Scientist: The target is a peptidase A2 domain-containing protein from a Cloacimonadota bacterium: MTVEGYIHQDGTPFIDVLLEIPNFRIRRKVSFLIDTGSPVTILSERDARKLKLNFKKMKIADDAIMGLGGFAETYVLQDVRLHFISNGHMIDLSLHNLFVSKAVTQDEDIINQIPSLLGRDVLRNFMLLFDEKKGTVSLQKTAQ

The starting binder is a nanobody, numbered sequentially rather than by an antibody scheme: EVQLVESGGGLVQAGGSLRLSCVASGISARLLVVAWYRQPPGNERDWVATIFRERTDYADSVKGRFTVSRDNAKNTLYLQMNSLEPEDTATYYCWDDLRRIWGQGTLVTVSS

The predicted pose of the binder on its target:
């Protein structure tokens, strides 16, 4: 089963995901940068704002979870669902922890450009096919 | 695997200049949201500057003295520090603000 993504004009791969956060009654499309360099999936401040998430209502990821030393604010949303929809097919994944990054800068133009990341915690469920020459990217669900 | 490695720290006289480097691997530097932080001895870490794409932002304490830049061909980010003061003495870190990845830090000592 294959879910198609797209290539941004700067060559970076993205995929649209229907993000479901039951505790906040959210079910909205979010475009994620496909990022094999990240061990975890991260919702950016830009996208958290678009979803109208209230940072004050989210659980703070502590140092033991993230190892950050406590100066950069990172939040966590628990028990979220990711729905990958392509060509009449749907692949549903549960994600125990979705991290939410609050930017350290106050510059709105920087914040508004930072994408959310789809990391290896999700990507390990798929074969990633990235063909920059053909301009295609997809996630393929394997039978195991 | 994304990794960030700082270099260029050392001992410098007050009023001097120093350029720090942060070499990225595992990702193009143009896709990084890089923040520079510093930790003075015995103190908390302080934000210094952020660069993403063509945008930069600076802490008030370093505005006009420090400049961040990126060299995509070398996959490297820079912090150019001018008019250094003893209060700038700290370990400087580059940090991927989105992916939560630290560099190891590089020590800058500014003597009077």

Where does it sit?

Colleague: Against a hydrophobic patch including target V104, I110, I114 and L117, and the loops around target D35 and F71. All three CDRs and some framework residues take part. The structures are models, and every outcome is predicted from them rather than measured.

Scientist: Call the best design so far the reference. Verdict on S28→N with A29→P?

Colleague: Predicted beneficial, so this becomes the reference. Neither CDR1 position holds a consistent contact before or after, and binder R30 loses its salt bridge to target D10. The contacts don't explain the gain, though proline might stiffen the loop.

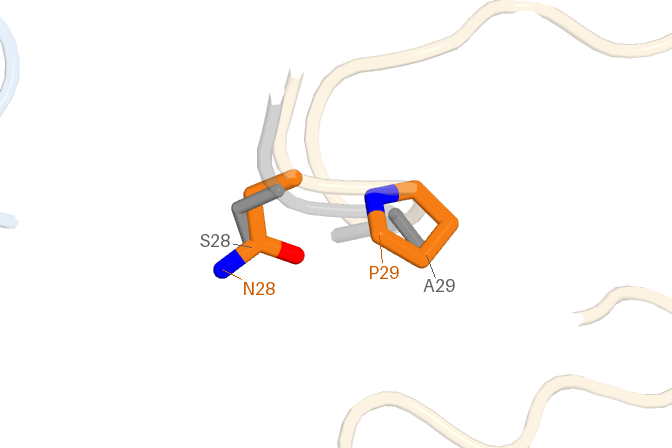
S28→N and A29→P, old side chains gray and new ones orange, with no target residue (blue elsewhere) near enough to draw. Only one of the repeated predictions is pictured each time, with dashes for its possible hydrogen bonds; the text goes by what most predictions agree on, which may be fewer bonds.

Scientist: What is the expected outcome of L31→V, A35→Q and L98→I?

Colleague: Probably greatly diminished binding. In the reference, binder L31 rests on target T12, binder A35 grazes target V104, and CDR3's L98 lies against target S44, I114 and L117. The mutant cannot be placed reliably, so the cause is unclear.

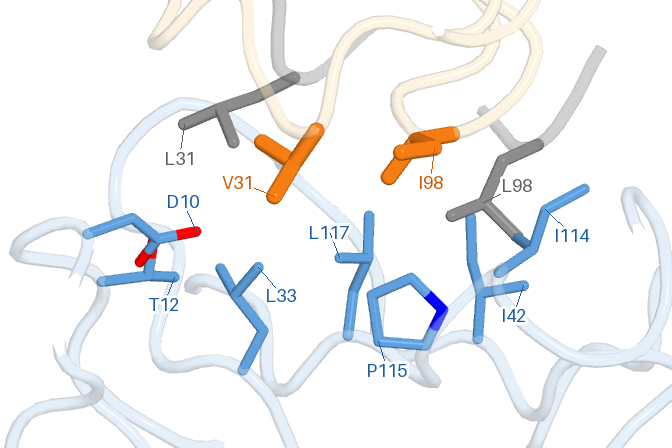
L98→I and L31→V near target T12, I114 and L117.

Scientist: Do R55→N and L98→F leave binding intact?

Colleague: No, predicted binding suffers badly, with no dependable placement. Asparagine removes the CDR2 charge that paired with target D107 and D109, and phenylalanine may crowd the leucine's site. Either could be responsible.

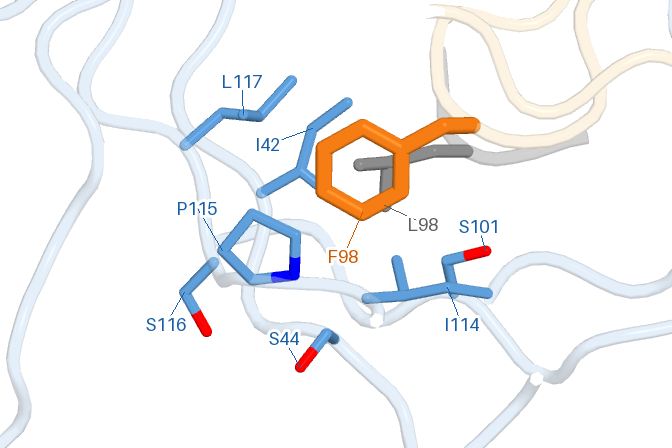
L98→F beside target S44, I114 and L117.

Scientist: How do F52→Y and R100→L change affinity?

Colleague: They probably lower it. CDR3's R100 hydrogen-bonds to target T74 and the backbone of target A72, E73 and K102. Leucine cannot do that and only leans on target I42. In CDR2, tyrosine gains a bond to target Q113's backbone but leaves target I114.

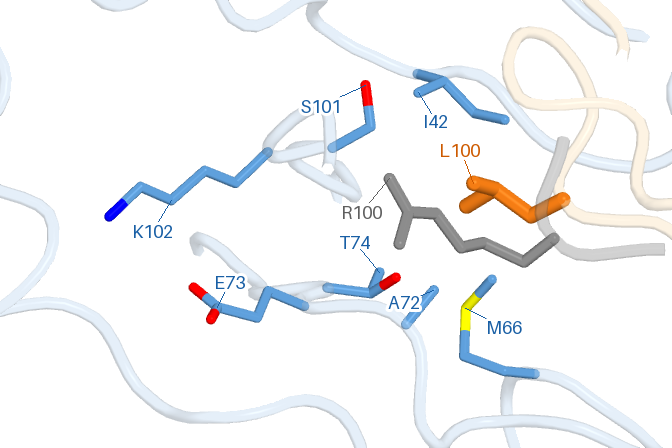
R100→L among target I42, A72, E73, T74 and K102.

Scientist: Suppose I27→K and F52→Y go in. What happens to binding?

Colleague: It is predicted to decrease. CDR1's position 27 only brushes the target either way. Tyrosine again bonds to target Q113's backbone and leaves target I114, while binder D97 loses its bond to target V104. The new bond may not repay those losses.

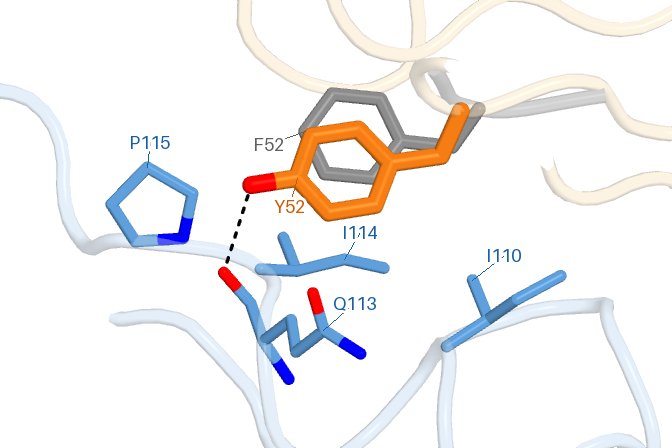
F52→Y beside target I110, Q113 and I114.

Scientist: Verdict on R53→K, R55→A and D57→S?

Colleague: Detrimental, by prediction. CDR2 gives up salt bridges to target D10, D107 and D109. Serine keeps the hydrogen bond to target T105 and removes a negative charge beside target D107, but apparently that relief is insufficient.

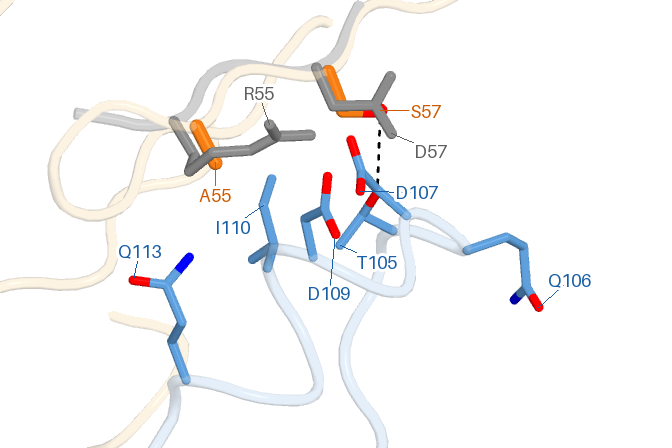
R55→A and D57→S near target T105, D107 and D109.

Scientist: What outcome is expected from V33→I with R100→K?

Colleague: Probably diminished binding. CDR1's position 33 touches target I114 either way. Lysine keeps the charge but, of arginine's hydrogen bonds, only the one to target K102. That suggests arginine's broad, hydrogen-donating tip matters beyond its charge.

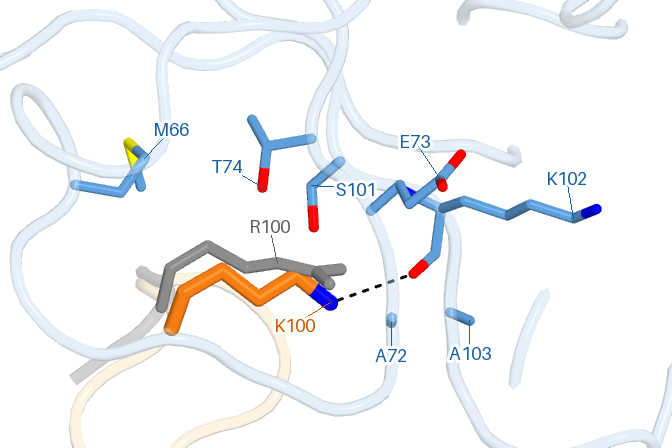
R100→K among target A72, E73, T74 and K102.

Scientist: Does binding survive F52→D, R99→G and R100→F?

Colleague: It is predicted to be severely impaired, and no convincing complex emerges. The mutations remove the ring against target I114, the salt bridge to target D35 and the hydrogen bonds around target T74, so their effects cannot be separated.

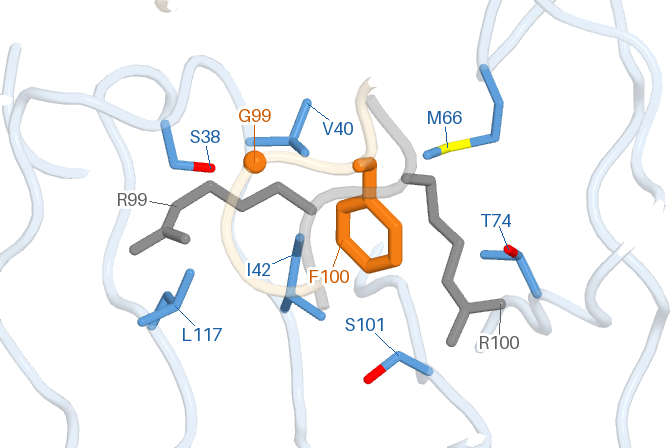
R100→F and R99→G laid onto the reference pose, near target S38, I42 and T74.

Scientist: How do L32→N, V33→L and D57→S change affinity?

Colleague: They probably raise it, and all three enter the reference. The longer binder L33 reaches target V104 and T105 as well as I114. Serine loses the bond to target T105 but ends the like-charge pairing with target D107, while position 32 still lacks a stable contact. Fuller packing and less repulsion could both contribute.

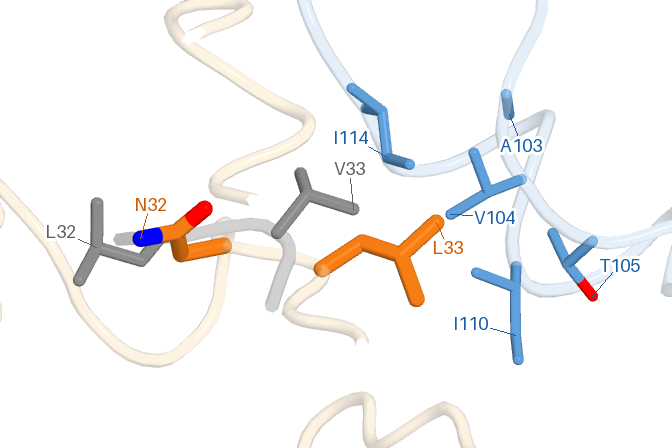
V33→L and L32→N near target V104, T105 and I114.

Scientist: What happens with F52→Y, R53→Q and R100→I?

Colleague: Predicted binding falls sharply, and the nanobody shifts. Tyrosine keeps phenylalanine's contacts, but glutamine loses the hydrogen bond to target Q113. Isoleucine sits against target I42, M66 and S101 without arginine's hydrogen bonds, a likely cost.

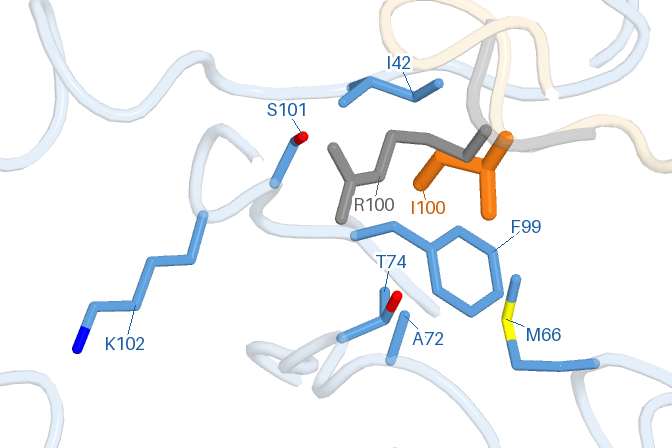
R100→I among target I42, M66 and S101.

Scientist: Verdict on N28→I, L31→I and R100→G?

Colleague: Strongly detrimental in the prediction. Binder N28 now bonds to target D10 and T12, which isoleucine cannot do, and glycine removes the arginine side chain altogether. Binder I31 adds packing on target F14 and L33, apparently too little to compensate.

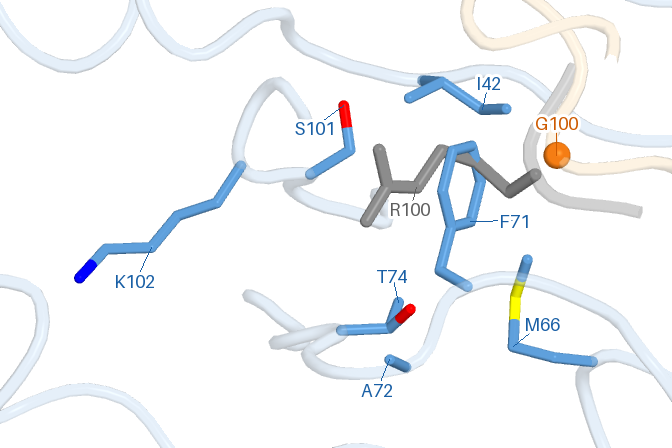
R100→G near target A72, T74 and K102.

Scientist: What is the expected outcome of D97→E, L98→N and R100→Y?

Colleague: Probably much weaker binding, with a shifted pose. Glutamate retains the bond to target V104's backbone, but polar asparagine only skims target P115 and L117, where leucine fitted. Tyrosine offers packing without arginine's hydrogen bonds. Both losses plausibly matter.

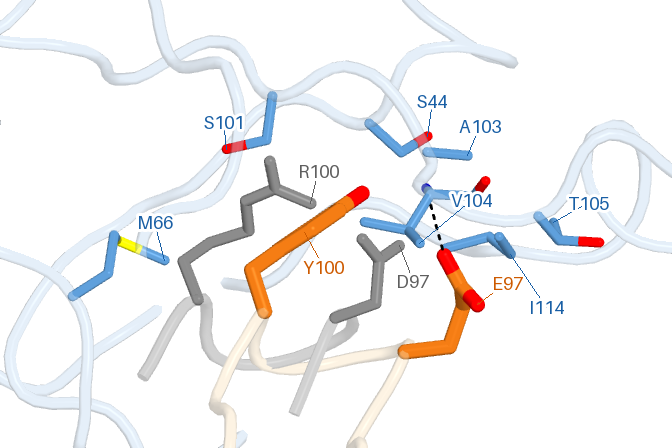
R100→Y and D97→E near target M66, S101 and V104.

Scientist: Do R53→K, R55→A and L98→I leave binding intact?

Colleague: Yes, and they are predicted to improve it, making this the reference. Lysine keeps the bond to target Q113, while alanine surrenders the salt bridges to target D107 and D109. Isoleucine trades target P115 for I114, and binder V2 gains a backbone bond to target G37. Each mutation also appears in an earlier losing mutant, so the surrounding sequence seems to matter.

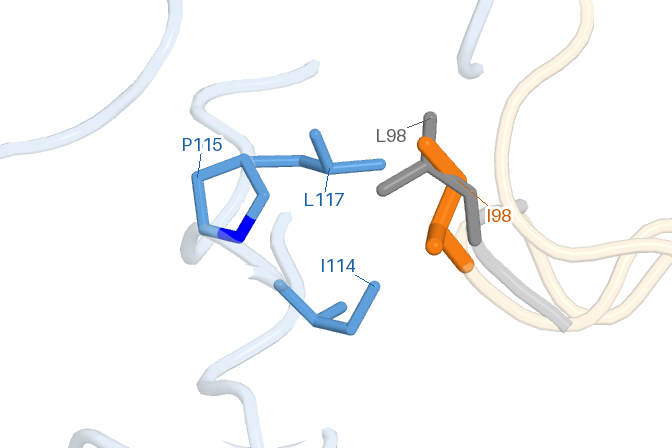
L98→I beside target I114, P115 and L117.

Scientist: How do D97→M and R99→N change affinity?

Colleague: They probably lower it greatly, and the mutant has no trustworthy placement. Binder D97 bonds to target V104's backbone, and binder R99 pairs with target D35. Methionine lacks the carboxylate and asparagine the positive charge, which may explain it.

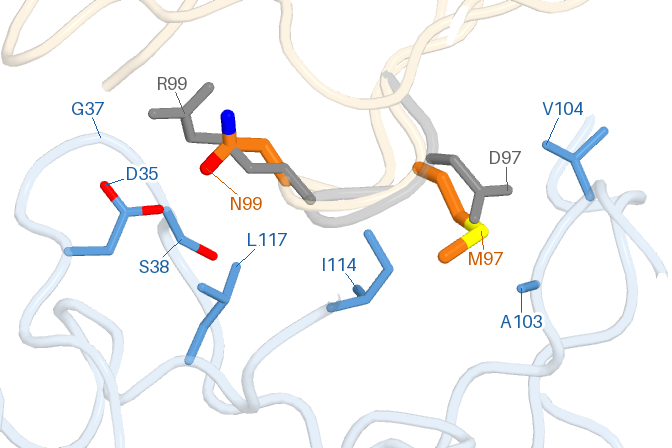
D97→M and R99→N laid onto the reference pose, near target D35 and V104.

Scientist: Say R30→Y, W95→M and I98→M are introduced. What happens?

Colleague: Modelled binding drops steeply. Binder Y30 finds no lasting contact, binder M95 still meets target A72, and binder M98 trades target I114 for P115. Binder L33 also leaves target V104 and I110. Flexible methionines may support the interface poorly, but the contacts hardly explain so large a fall.

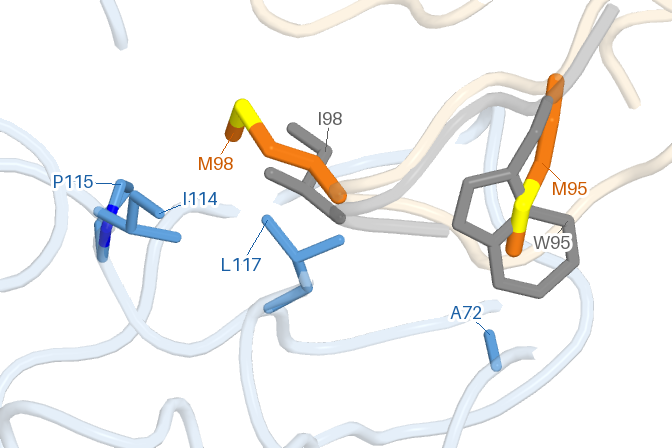
I98→M and W95→M near target A72, I114 and P115.

Scientist: Verdict on I27→Q, A35→V and R100→I?

Colleague: Predicted to be very detrimental. Binder positions 27 and 35 keep their contacts. Isoleucine touches target T74 but loses the hydrogen bonds to it and to target A72 and E73, the likeliest cause, though packing on target V104 and I114 also thins.

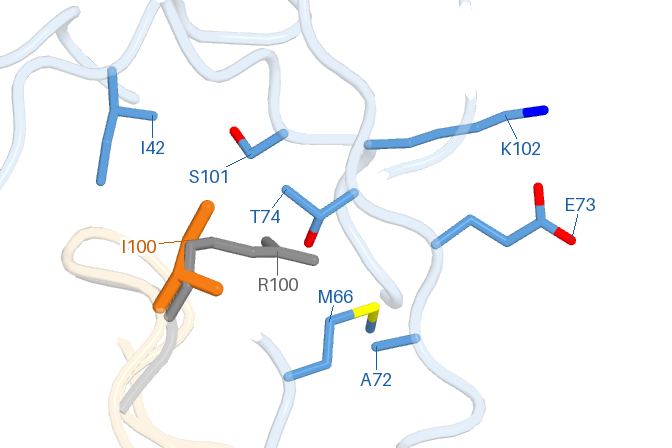
R100→I among target A72, E73, T74 and S101.

Scientist: Which design is best overall?

Colleague: The one carrying S28→N, A29→P, L32→N, V33→L, R53→K, R55→A, D57→S and L98→I. It is predicted to bind far better than the start, with a confidently modelled interface: EVQLVESGGGLVQAGGSLRLSCVASGINPRLNLVAWYRQPPGNERDWVATIFKEATSYADSVKGRFTVSRDNAKNTLYLQMNSLEPEDTATYYCWDDIRRIWGQGTLVTVSS

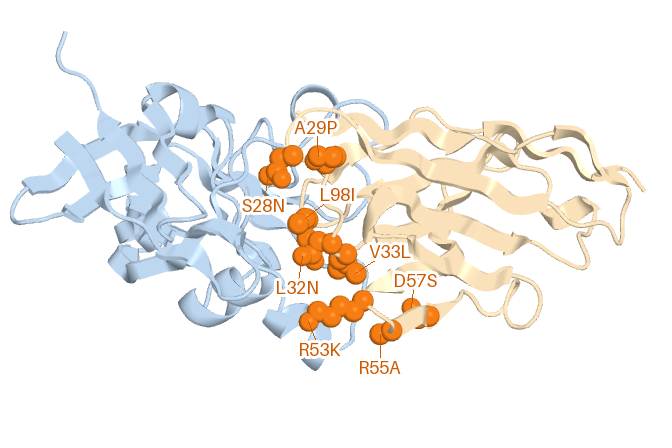
The final complex, target pale blue and binder pale orange, with side chains that differ from the start as orange spheres.

Scientist: What does this target want from a binder?

Colleague: The predictions favor a CDR3 with precise polar contacts: D97 to target V104's backbone, R99 to target D35, and R100 to target T74 and the nearby backbone. Every mutant replacing R100 fares worse, even with lysine, although each carries other mutations.

They also favor hydrophobic binder residues L33, F52 and I98 around target I114, with binder K53 donating a hydrogen bond to target Q113. The salt bridges from binder position 55 appear dispensable in some settings, and a neutral position 57 may suit the acidic target D107.

No mutation is isolated, so the cautions are inferences: avoid trading CDR3's hydrogen bonds and charge for hydrophobic bulk, and be wary of tyrosine or aspartate at 52, and of asparagine, phenylalanine or methionine at 98.